User: The target is a bacterial response regulator: MIFPLNYKINNYKLSLQKKDSKMKKILILEDEANQRTLYTNILSDAGFYISAAASCSEAVQLANIENYDLAVVDLKLETENGLDAIKKILTINKKIKIVIHTSYAEYKQDMQTWSADAYVIKSSDSSELIATIHNLLGEIKE

My starting nanobody is: EVQLVESGGGVVQPGGSLRLSCVASRINVRYNAMAWYRQTPGNQRDWLATINSDDNTAYADSVKGRFTVSRDNAKNTVYLQMNSLRPEDTALYYCRDSSHDYWGQGTLVTVSS

Here is the predicted structure of the unmutated complex.
């Protein structure tokens, strides 16, 4: 063979690891498994080093041990408050960019979300999320 | 296909110790953030510990000081050393590749007298 049908992620990550001293690092906080996997794959394919947290406590502790450039945080968490996670992450890392990426449109005008650098409503097309991330990290789209 | 296979679960008395293993196939634990979770019936999976590709570790408050995550890159294996076990540690324990969101099937730990 010939590449197997599902290219082994280790080989992809090994290649990225050798180049990742300059690669932007993104933390994803999403407790819904299908969405977490989906956005992990989308952002990894866009050239970012990803750590995906399934809980607020994991996200906060990852921020303690890794210098992330940006966090993508879903507010719609089954048993937890994503806004509390954002507050804790910002206490740990004052420079991290925060993108709220959620199906909840109603919190966009809530003052508590204004600590985030961007608010992106989930949609079937992730191009807005990717463009927002590039803009916040100082990269030109394209 | 990617597989994560946990083992080392069993029945142990309070105050006892167990070492869980997670053998990975088709991913390289050396380059991935690897994590341990546990789950009790009717509840979400609780995060316990993570080891990143630089060997930095993080722990949930409930297990800090009692549990230690480590890895053996030559065996492509991640470990969870669990000491001073308590009845509330009884759960199904999962290994996870946090970089790609792959999960194992779990290994059962029961702490009872």
């Amino acid at each position: 063979m010939i590449f197997p049908l599902n290219y082994k992620i280790n080989n992809y990550k090994l290649s990225l690891q050798k180049k990742d001293s300059k690669m932007k690092k993104i933390l994803i906080l999403e407790d819904e498994a299908n969405q977490r996997t989906l956005y992990t794959n989308i952002l990894s394919d866009a050239g970012f080093y990803i750590s995906a947290a399934a809980s607020c406590s994991e996200a906060v502790q990852l921020a303690n041990i890794e210098n992330y450039d940006l966090a993508v945080v879903d507010l719609k968490l089954e048993t937890e408050n994503g806004l509390d996670a954002i507050k804790k992450i910002l206490t740990i890392n004052k420079k991290i960019k925060i993108v709220i990426h959620t199906s909840y449109a109603e919190y966009k005008q809530d003052m508590q979300t204004w600590s985030a650098d961007a608010y992106v409503i989930k949609s079937s097309d992730s191009s807005e999320l990717i463009a927002t991330i590039h803009n916040l990290l100082g990269e030109i789209k394209e | 296909e990617v597989q994560l296979v946990e083992s080392g679960g069993g029945v142990v008395q309070p105050g006892g110790s167990l070492r869980l293993s997670c053998v990975a196939s088709r991913i390289n634990v050396r380059y991935n953030a690897m994590a341990w979770y546990r789950q009790t019936p009717g509840n979400q999976r609780d995060w316990l510990a993570t080891i990143n590709s630089d060997d930095n570790t993080a722990y949930a408050d409930s297990v800090k000081g009692r549990f230690t995550v480590s890895r053996d890159n030559a065996k492509n294996t991640v470990y969870l050393q669990m000491n001073s076990l308590r009845p509330e540690d009884t759960a199904l324990y999962y290994c996870r590749d946090s970089s790609h969101d792959y999960w194992g099937q779990g290994t059962l730990v029961t702490v009872s007298s």

How does it sit on the target?

Advisor: All structures and binding effects here are computed, not measured, and numbering runs sequentially along each chain. The binder's CDR3 pairs Ser98 backbone to backbone with target Ala52, while its Arg96 and Asp101 form salt bridges with target Glu58 and Arg36, respectively. Its framework Tyr37 and Trp47 also meet target Glu58. CDR2 covers target Gln61, Leu62 and Ile65, and CDR1 reaches target Leu14 and Gln17.

User: Binder Tyr31 rests against target Leu14 and Gln17, and binder Ser53 grazes target Tyr49. Is Tyr31Phe+Ser53Thr predicted to retain less affinity than the start?

Advisor: Yes, it is predicted to retain less, so the start remains the current lead. The variant has no reliable pose, and losing the tyrosine hydroxyl cannot be separated from adding threonine's methyl.

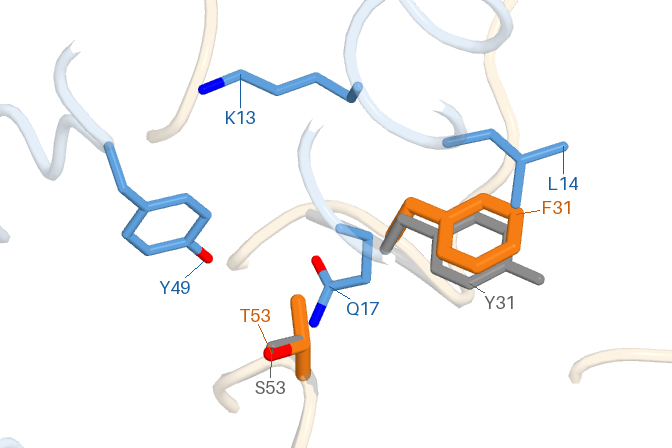
Tyr31Phe+Ser53Thr is overlaid on the earlier pose near target Leu14, Gln17 and Tyr49, with old side chains gray, new ones orange and target residues blue. Here and below, any dashes link polar atoms that lie close in one sampled model; the discussion ignores those that don't recur across predictions.

User: Binder Asn56 lies against target Ile65. With Tyr31 also changed beside target Leu14 and Gln17, does Tyr31Trp+Asn56Thr improve predicted binding?

Advisor: No, predicted binding declines. The new contacts are uncertain, though the larger ring or the branched threonine may fit poorly.

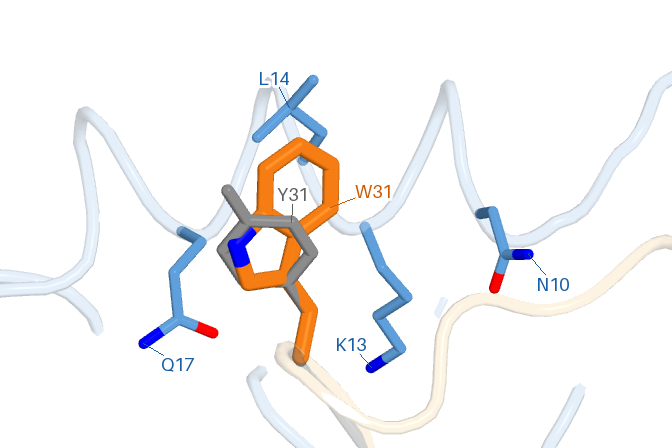
Tyr31Trp is overlaid on the earlier pose near target Leu14 and Gln17.

User: Binder Tyr102 has no lasting contact, unlike Asn56 on target Ile65. Is Asn56Ser+Tyr102Ile harmful or helpful?

Advisor: Harmful, the prediction suggests, and no dependable pose emerges. Serine may be too short to cover target Ile65, or Tyr102 may support the binder's own loop.

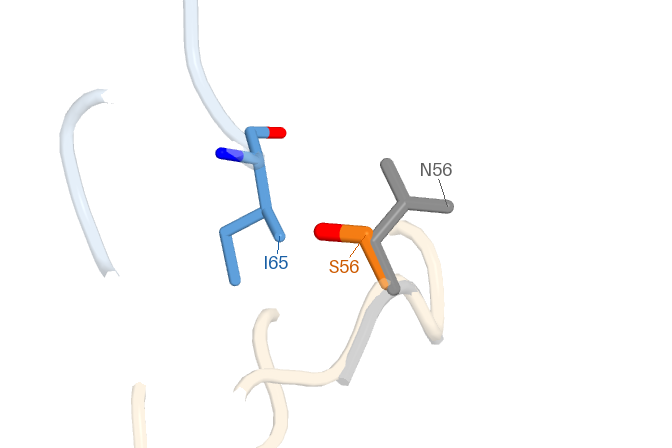
Asn56Ser is overlaid on the earlier pose beside target Ile65.

User: Binder Arg96 pairs with target Glu58 and hydrogen-bonds to the target's Ala52 backbone, but sits near positive target Arg36. Would Arg96Phe bind more strongly or weakly in the model?

Advisor: More weakly, as modelled. Its placement is unresolved, but phenylalanine can supply neither bond, which probably outweighs any relief from repulsion.

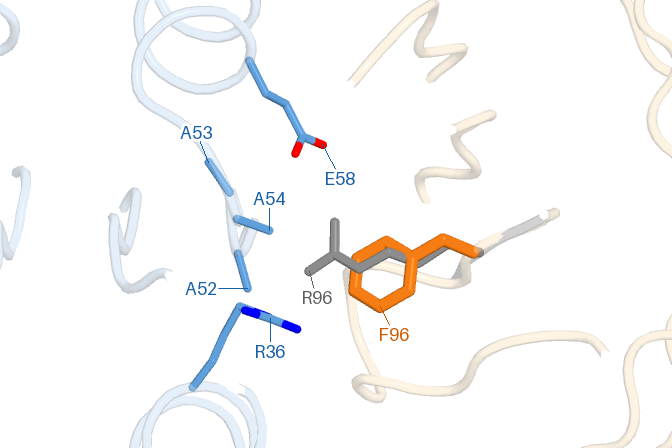
Arg96Phe is overlaid on the earlier pose near target Arg36, Ala52 and Glu58.

User: Binder Ala58 touches target Gln61 and Ile65. Does Ala58Leu+Arg96Lys, which also changes the partner of target Glu58, help or hurt?

Advisor: It hurts predicted binding and leaves the pose uncertain. Lysine keeps the charge but may miss arginine's reach and hydrogen bonds, or leucine may crowd the target helix.

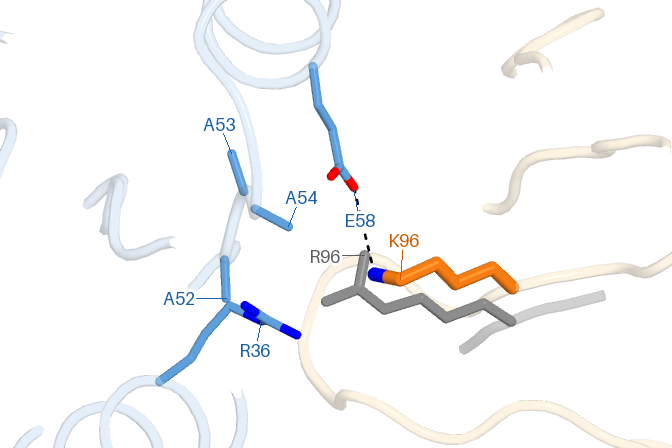
Arg96Lys is shown with target Arg36, Ala52 and Glu58.

User: Neither Ile27 nor Asn32 of the binder touches the target consistently. What's the verdict on Ile27Leu+Asn32Ser?

Advisor: Favorable: stronger predicted binding, making this the current lead. Leu27 brushes target Gln17 and Ser32 brushes target Tyr49. Such faint contacts do not explain the gain or show which swap matters.

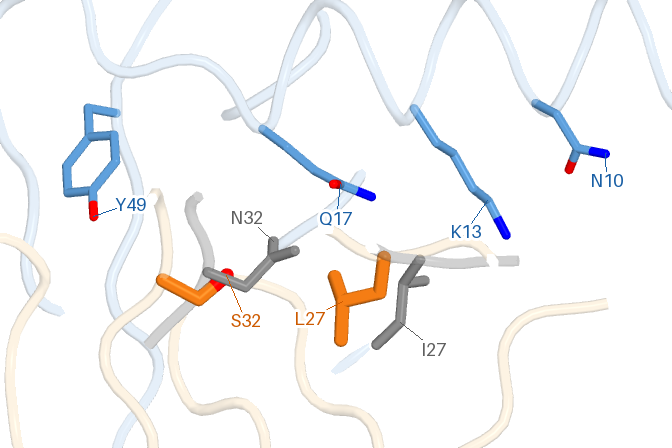
Ile27Leu+Asn32Ser is shown with target Gln17 and Tyr49.

User: Binder Ser53 now hydrogen-bonds to target Lys19, and binder His100 skims target Leu16, Gln17 and Thr40. Is Ser53Trp+His100Ser expected to retain less affinity than the current lead?

Advisor: Yes, far less is expected, with no trustworthy pose. Tryptophan plausibly trades a compact hydrogen bond for awkward bulk, although losing the histidine may contribute.

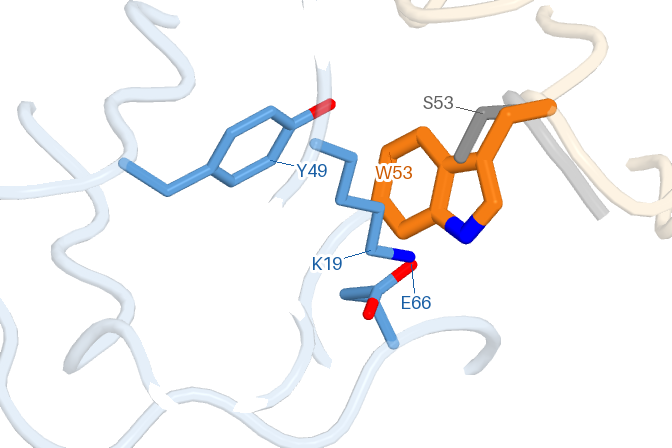
Ser53Trp is overlaid on the earlier pose near target Lys19, Tyr49 and Glu66.

User: Binder Asn56 still leans on target Ile65. Does Asn56Arg alone improve computed binding?

Advisor: No, computed binding declines. Where the arginine settles is unclear, but a long, charged side chain may be a poor neighbor for that nonpolar isoleucine.

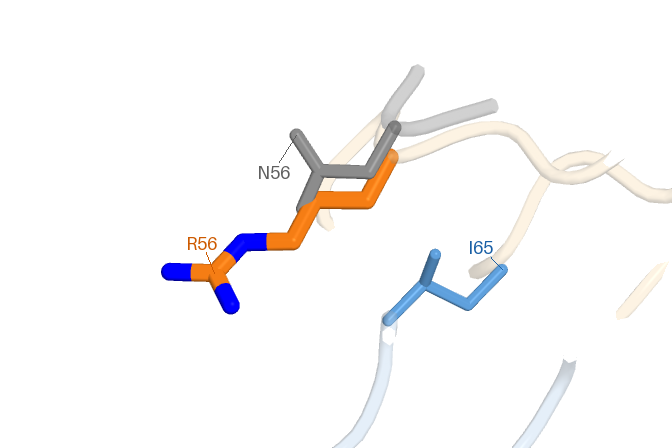
Asn56Arg is shown beside target Ile65.

User: Binder Arg26 lightly touches target Asn10, Leu14 and Gln17, and binder Leu27 grazes that same glutamine. Is Arg26Gln+Leu27Ile harmful or helpful?

Advisor: Helpful, by the prediction, and it becomes the current lead, keeping Ser32. Gln26 makes a backbone hydrogen bond with target Gln17, which the restored Ile27 only skims. That bond may steady CDR1, but this trial isolates neither swap.

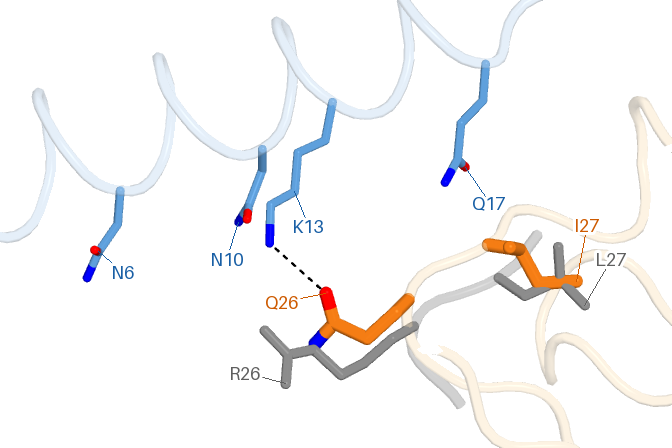
Arg26Gln+Leu27Ile is shown with target Asn10, Lys13 and Gln17.

User: Binder Asp54 forms a salt bridge with target Lys19 while sitting near negative target Glu66. Would Asp54His make a stronger or weaker predicted binder?

Advisor: A much weaker one, in the prediction. No clear pose results, but the salt bridge is probably worth more than removing the nearby repulsion.

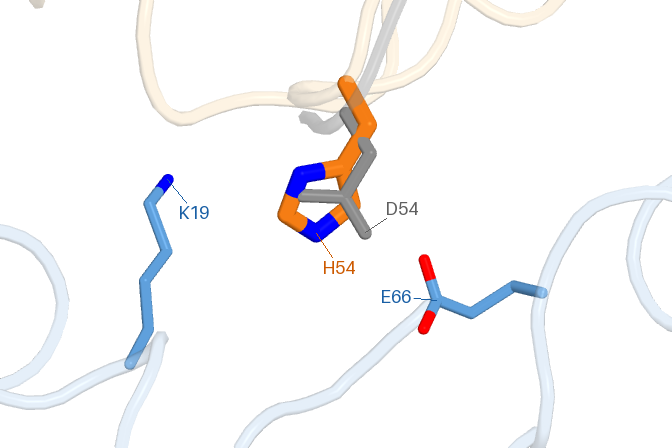
Asp54His is shown with target Lys19 and Glu66.

User: Binder Tyr31 now lies along target Gln17, Lys18 and Lys19, with a backbone hydrogen bond to target Tyr49. Binder Ser98 bonds to target Ala52 and Glu58. Does Tyr31Val+Ser98Leu help or hurt?

Advisor: It hurts predicted binding greatly, and the variant cannot be placed reliably. Valine offers less surface than the ring, and leucine lacks a hydroxyl for target Glu58, so either could be responsible.

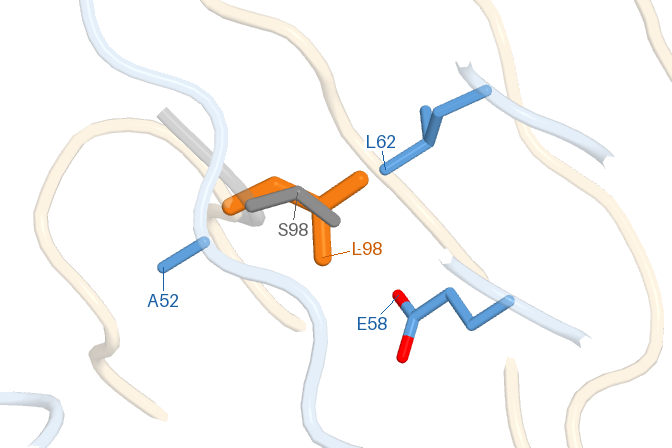
Ser98Leu is shown with target Ala52, Glu58 and Leu62.

User: Binder Ser99 hydrogen-bonds to target Tyr49 and the target's Ile50 backbone. What's the verdict on Ser99Thr?

Advisor: Favorable: modelled binding is stronger, and this becomes the current lead. Thr99 keeps both bonds and also nestles against target Tyr49. The added methyl likely supplies useful packing, even though binder Asn56 loses a hydrogen bond to the target's Ile65 backbone.

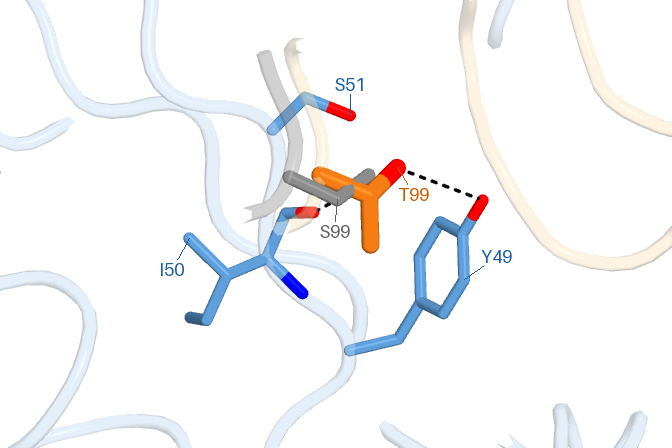
Ser99Thr is shown with target Tyr49, Ile50 and Ser51.

User: Binder Asn56 sits against target Ile65, and binder Ala58 against target Gln61. Is Asn56Gln+Ala58Val predicted to retain less affinity?

Advisor: Yes, predicted affinity is far lower. Gln56 still meets target Ile65, Val58 touches target Gln61 and Ile65, and binder Thr50 gains a hydrogen bond to target Glu58. However, binder Tyr37 and Thr99 lose theirs to target Ser55 and Tyr49, respectively. The extra bulk may shift the binder, gaining local contact at a cost elsewhere.

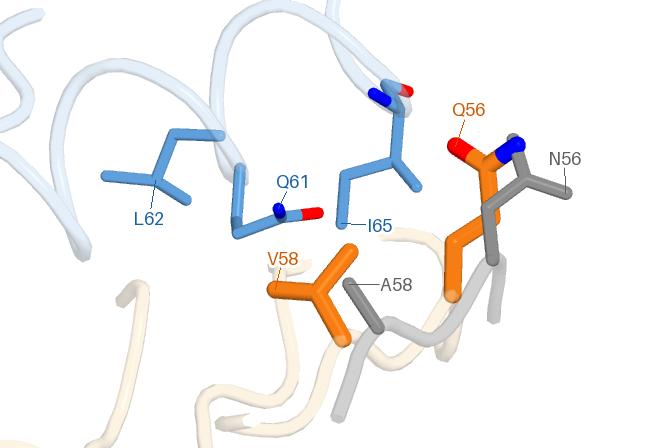
Asn56Gln+Ala58Val is shown with target Gln61, Leu62 and Ile65.

User: With binder Tyr31 along target Gln17 to Lys19, and binder Ala58 on target Gln61, does Tyr31Arg+Ala58Lys improve computed binding?

Advisor: No, computed binding declines sharply, with no settled pose. Arginine may be repelled by target Lys18 and Lys19, and lysine may be too large for alanine's place.

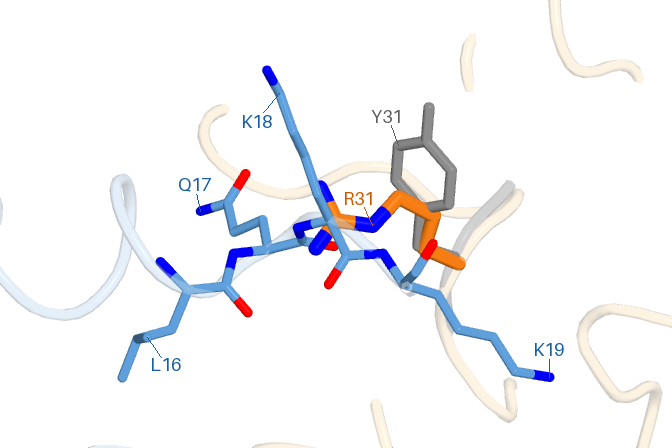
Tyr31Arg is overlaid on the earlier pose near target Gln17, Lys18 and Lys19.

User: Binder Thr99 presses against target Tyr49, bonding to it and to the target's Ile50 backbone. Is Thr99Ala harmful or helpful?

Advisor: Very harmful, the prediction suggests. Ala99 merely grazes target Thr40 and Ile50. Binder Tyr31, Tyr37 and Thr50 also lose contacts with target Lys19, Ser55 and Leu62, respectively. Taken with the serine comparison, this suggests that the hydroxyl anchors the loop and the methyl refines the fit.

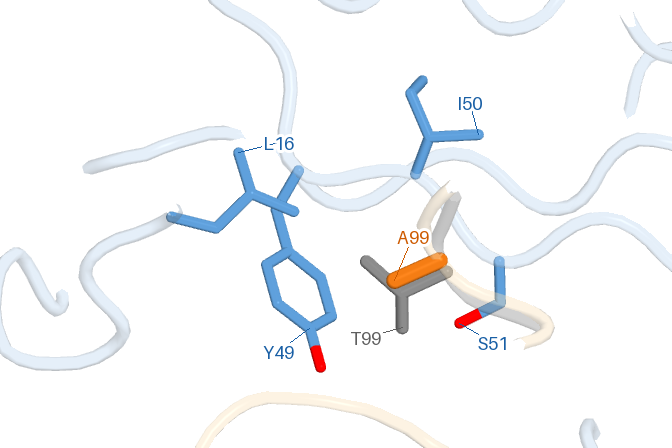
Thr99Ala is shown with target Tyr49, Ile50 and Ser51.

User: Binder Ile27 now rests on target Gln17, with which binder Asn28 makes a backbone hydrogen bond. Would Ile27Leu+Asn28Ser be a stronger or weaker predicted binder?

Advisor: Stronger, as predicted by the model, so it becomes the current lead. Leu27 just reaches target Leu14, and Ser28 has no persistent contact. The contacts do not explain this gain.

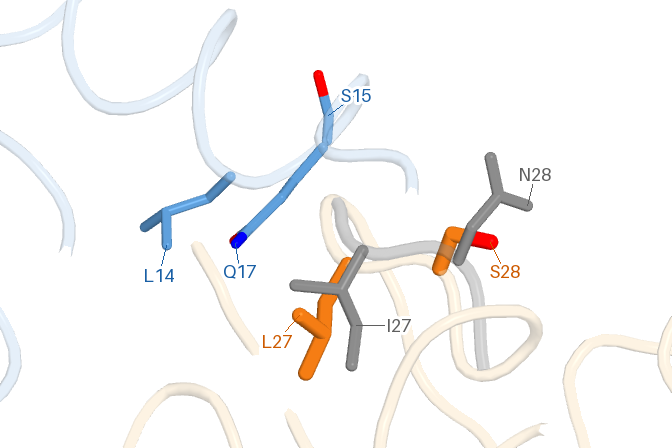
Ile27Leu+Asn28Ser is shown with target Leu14, Ser15 and Gln17.

User: Which design is best overall?

Advisor: The one carrying Arg26Gln+Ile27Leu+Asn28Ser+Asn32Ser+Ser99Thr. It is predicted to bind far better than the start, with a confidently modelled interface.

Its sequence is: EVQLVESGGGVVQPGGSLRLSCVASQLSVRYSAMAWYRQTPGNQRDWLATINSDDNTAYADSVKGRFTVSRDNAKNTVYLQMNSLRPEDTALYYCRDSTHDYWGQGTLVTVSS

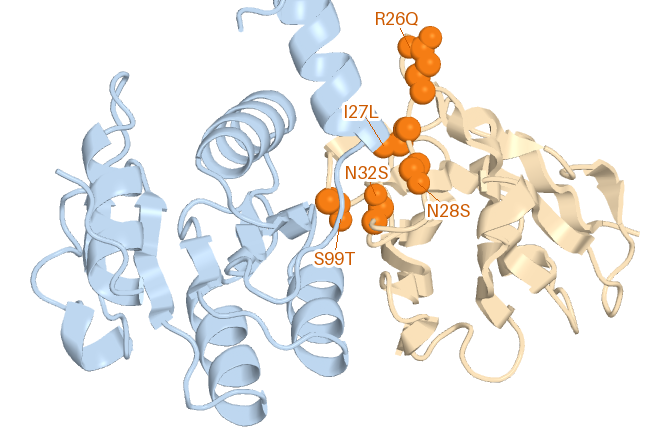
The final complex shows the target in pale blue and the binder in pale orange, with side chains changed from the start as orange spheres.

User: What does this target want from a binder?

Advisor: The predictions favor a CDR3 that hydrogen-bonds along the target strand from Tyr49 to Ala52. At binder position 99, threonine beats both serine and alanine. Binder Arg96 and Ser98 engage target Glu58, and binder Ser53 and Asp54 engage target Lys19. Both salt bridges appear worth keeping despite like charges nearby.

They also favor binder Tyr31 along target Gln17 to Lys19, with compact binder Asn56 and Ala58 against the target helix, though that evidence comes mostly from paired swaps. The binder's Gln26, Leu27, Ser28 and Ser32 suit the model together, with individual roles unclear. Its Tyr37, Trp47 and Trp103 supply aromatic packing, and its Gln44, Asn52 and Asp101 add polar links, but no trial tests them.

The predictions argue against removing the charges at binder positions 54 and 96 or the hydroxyl at 99, and against arginine at 56. More tentatively, they discourage replacing Tyr31 or adding bulk at binder positions 53, 58 and 98.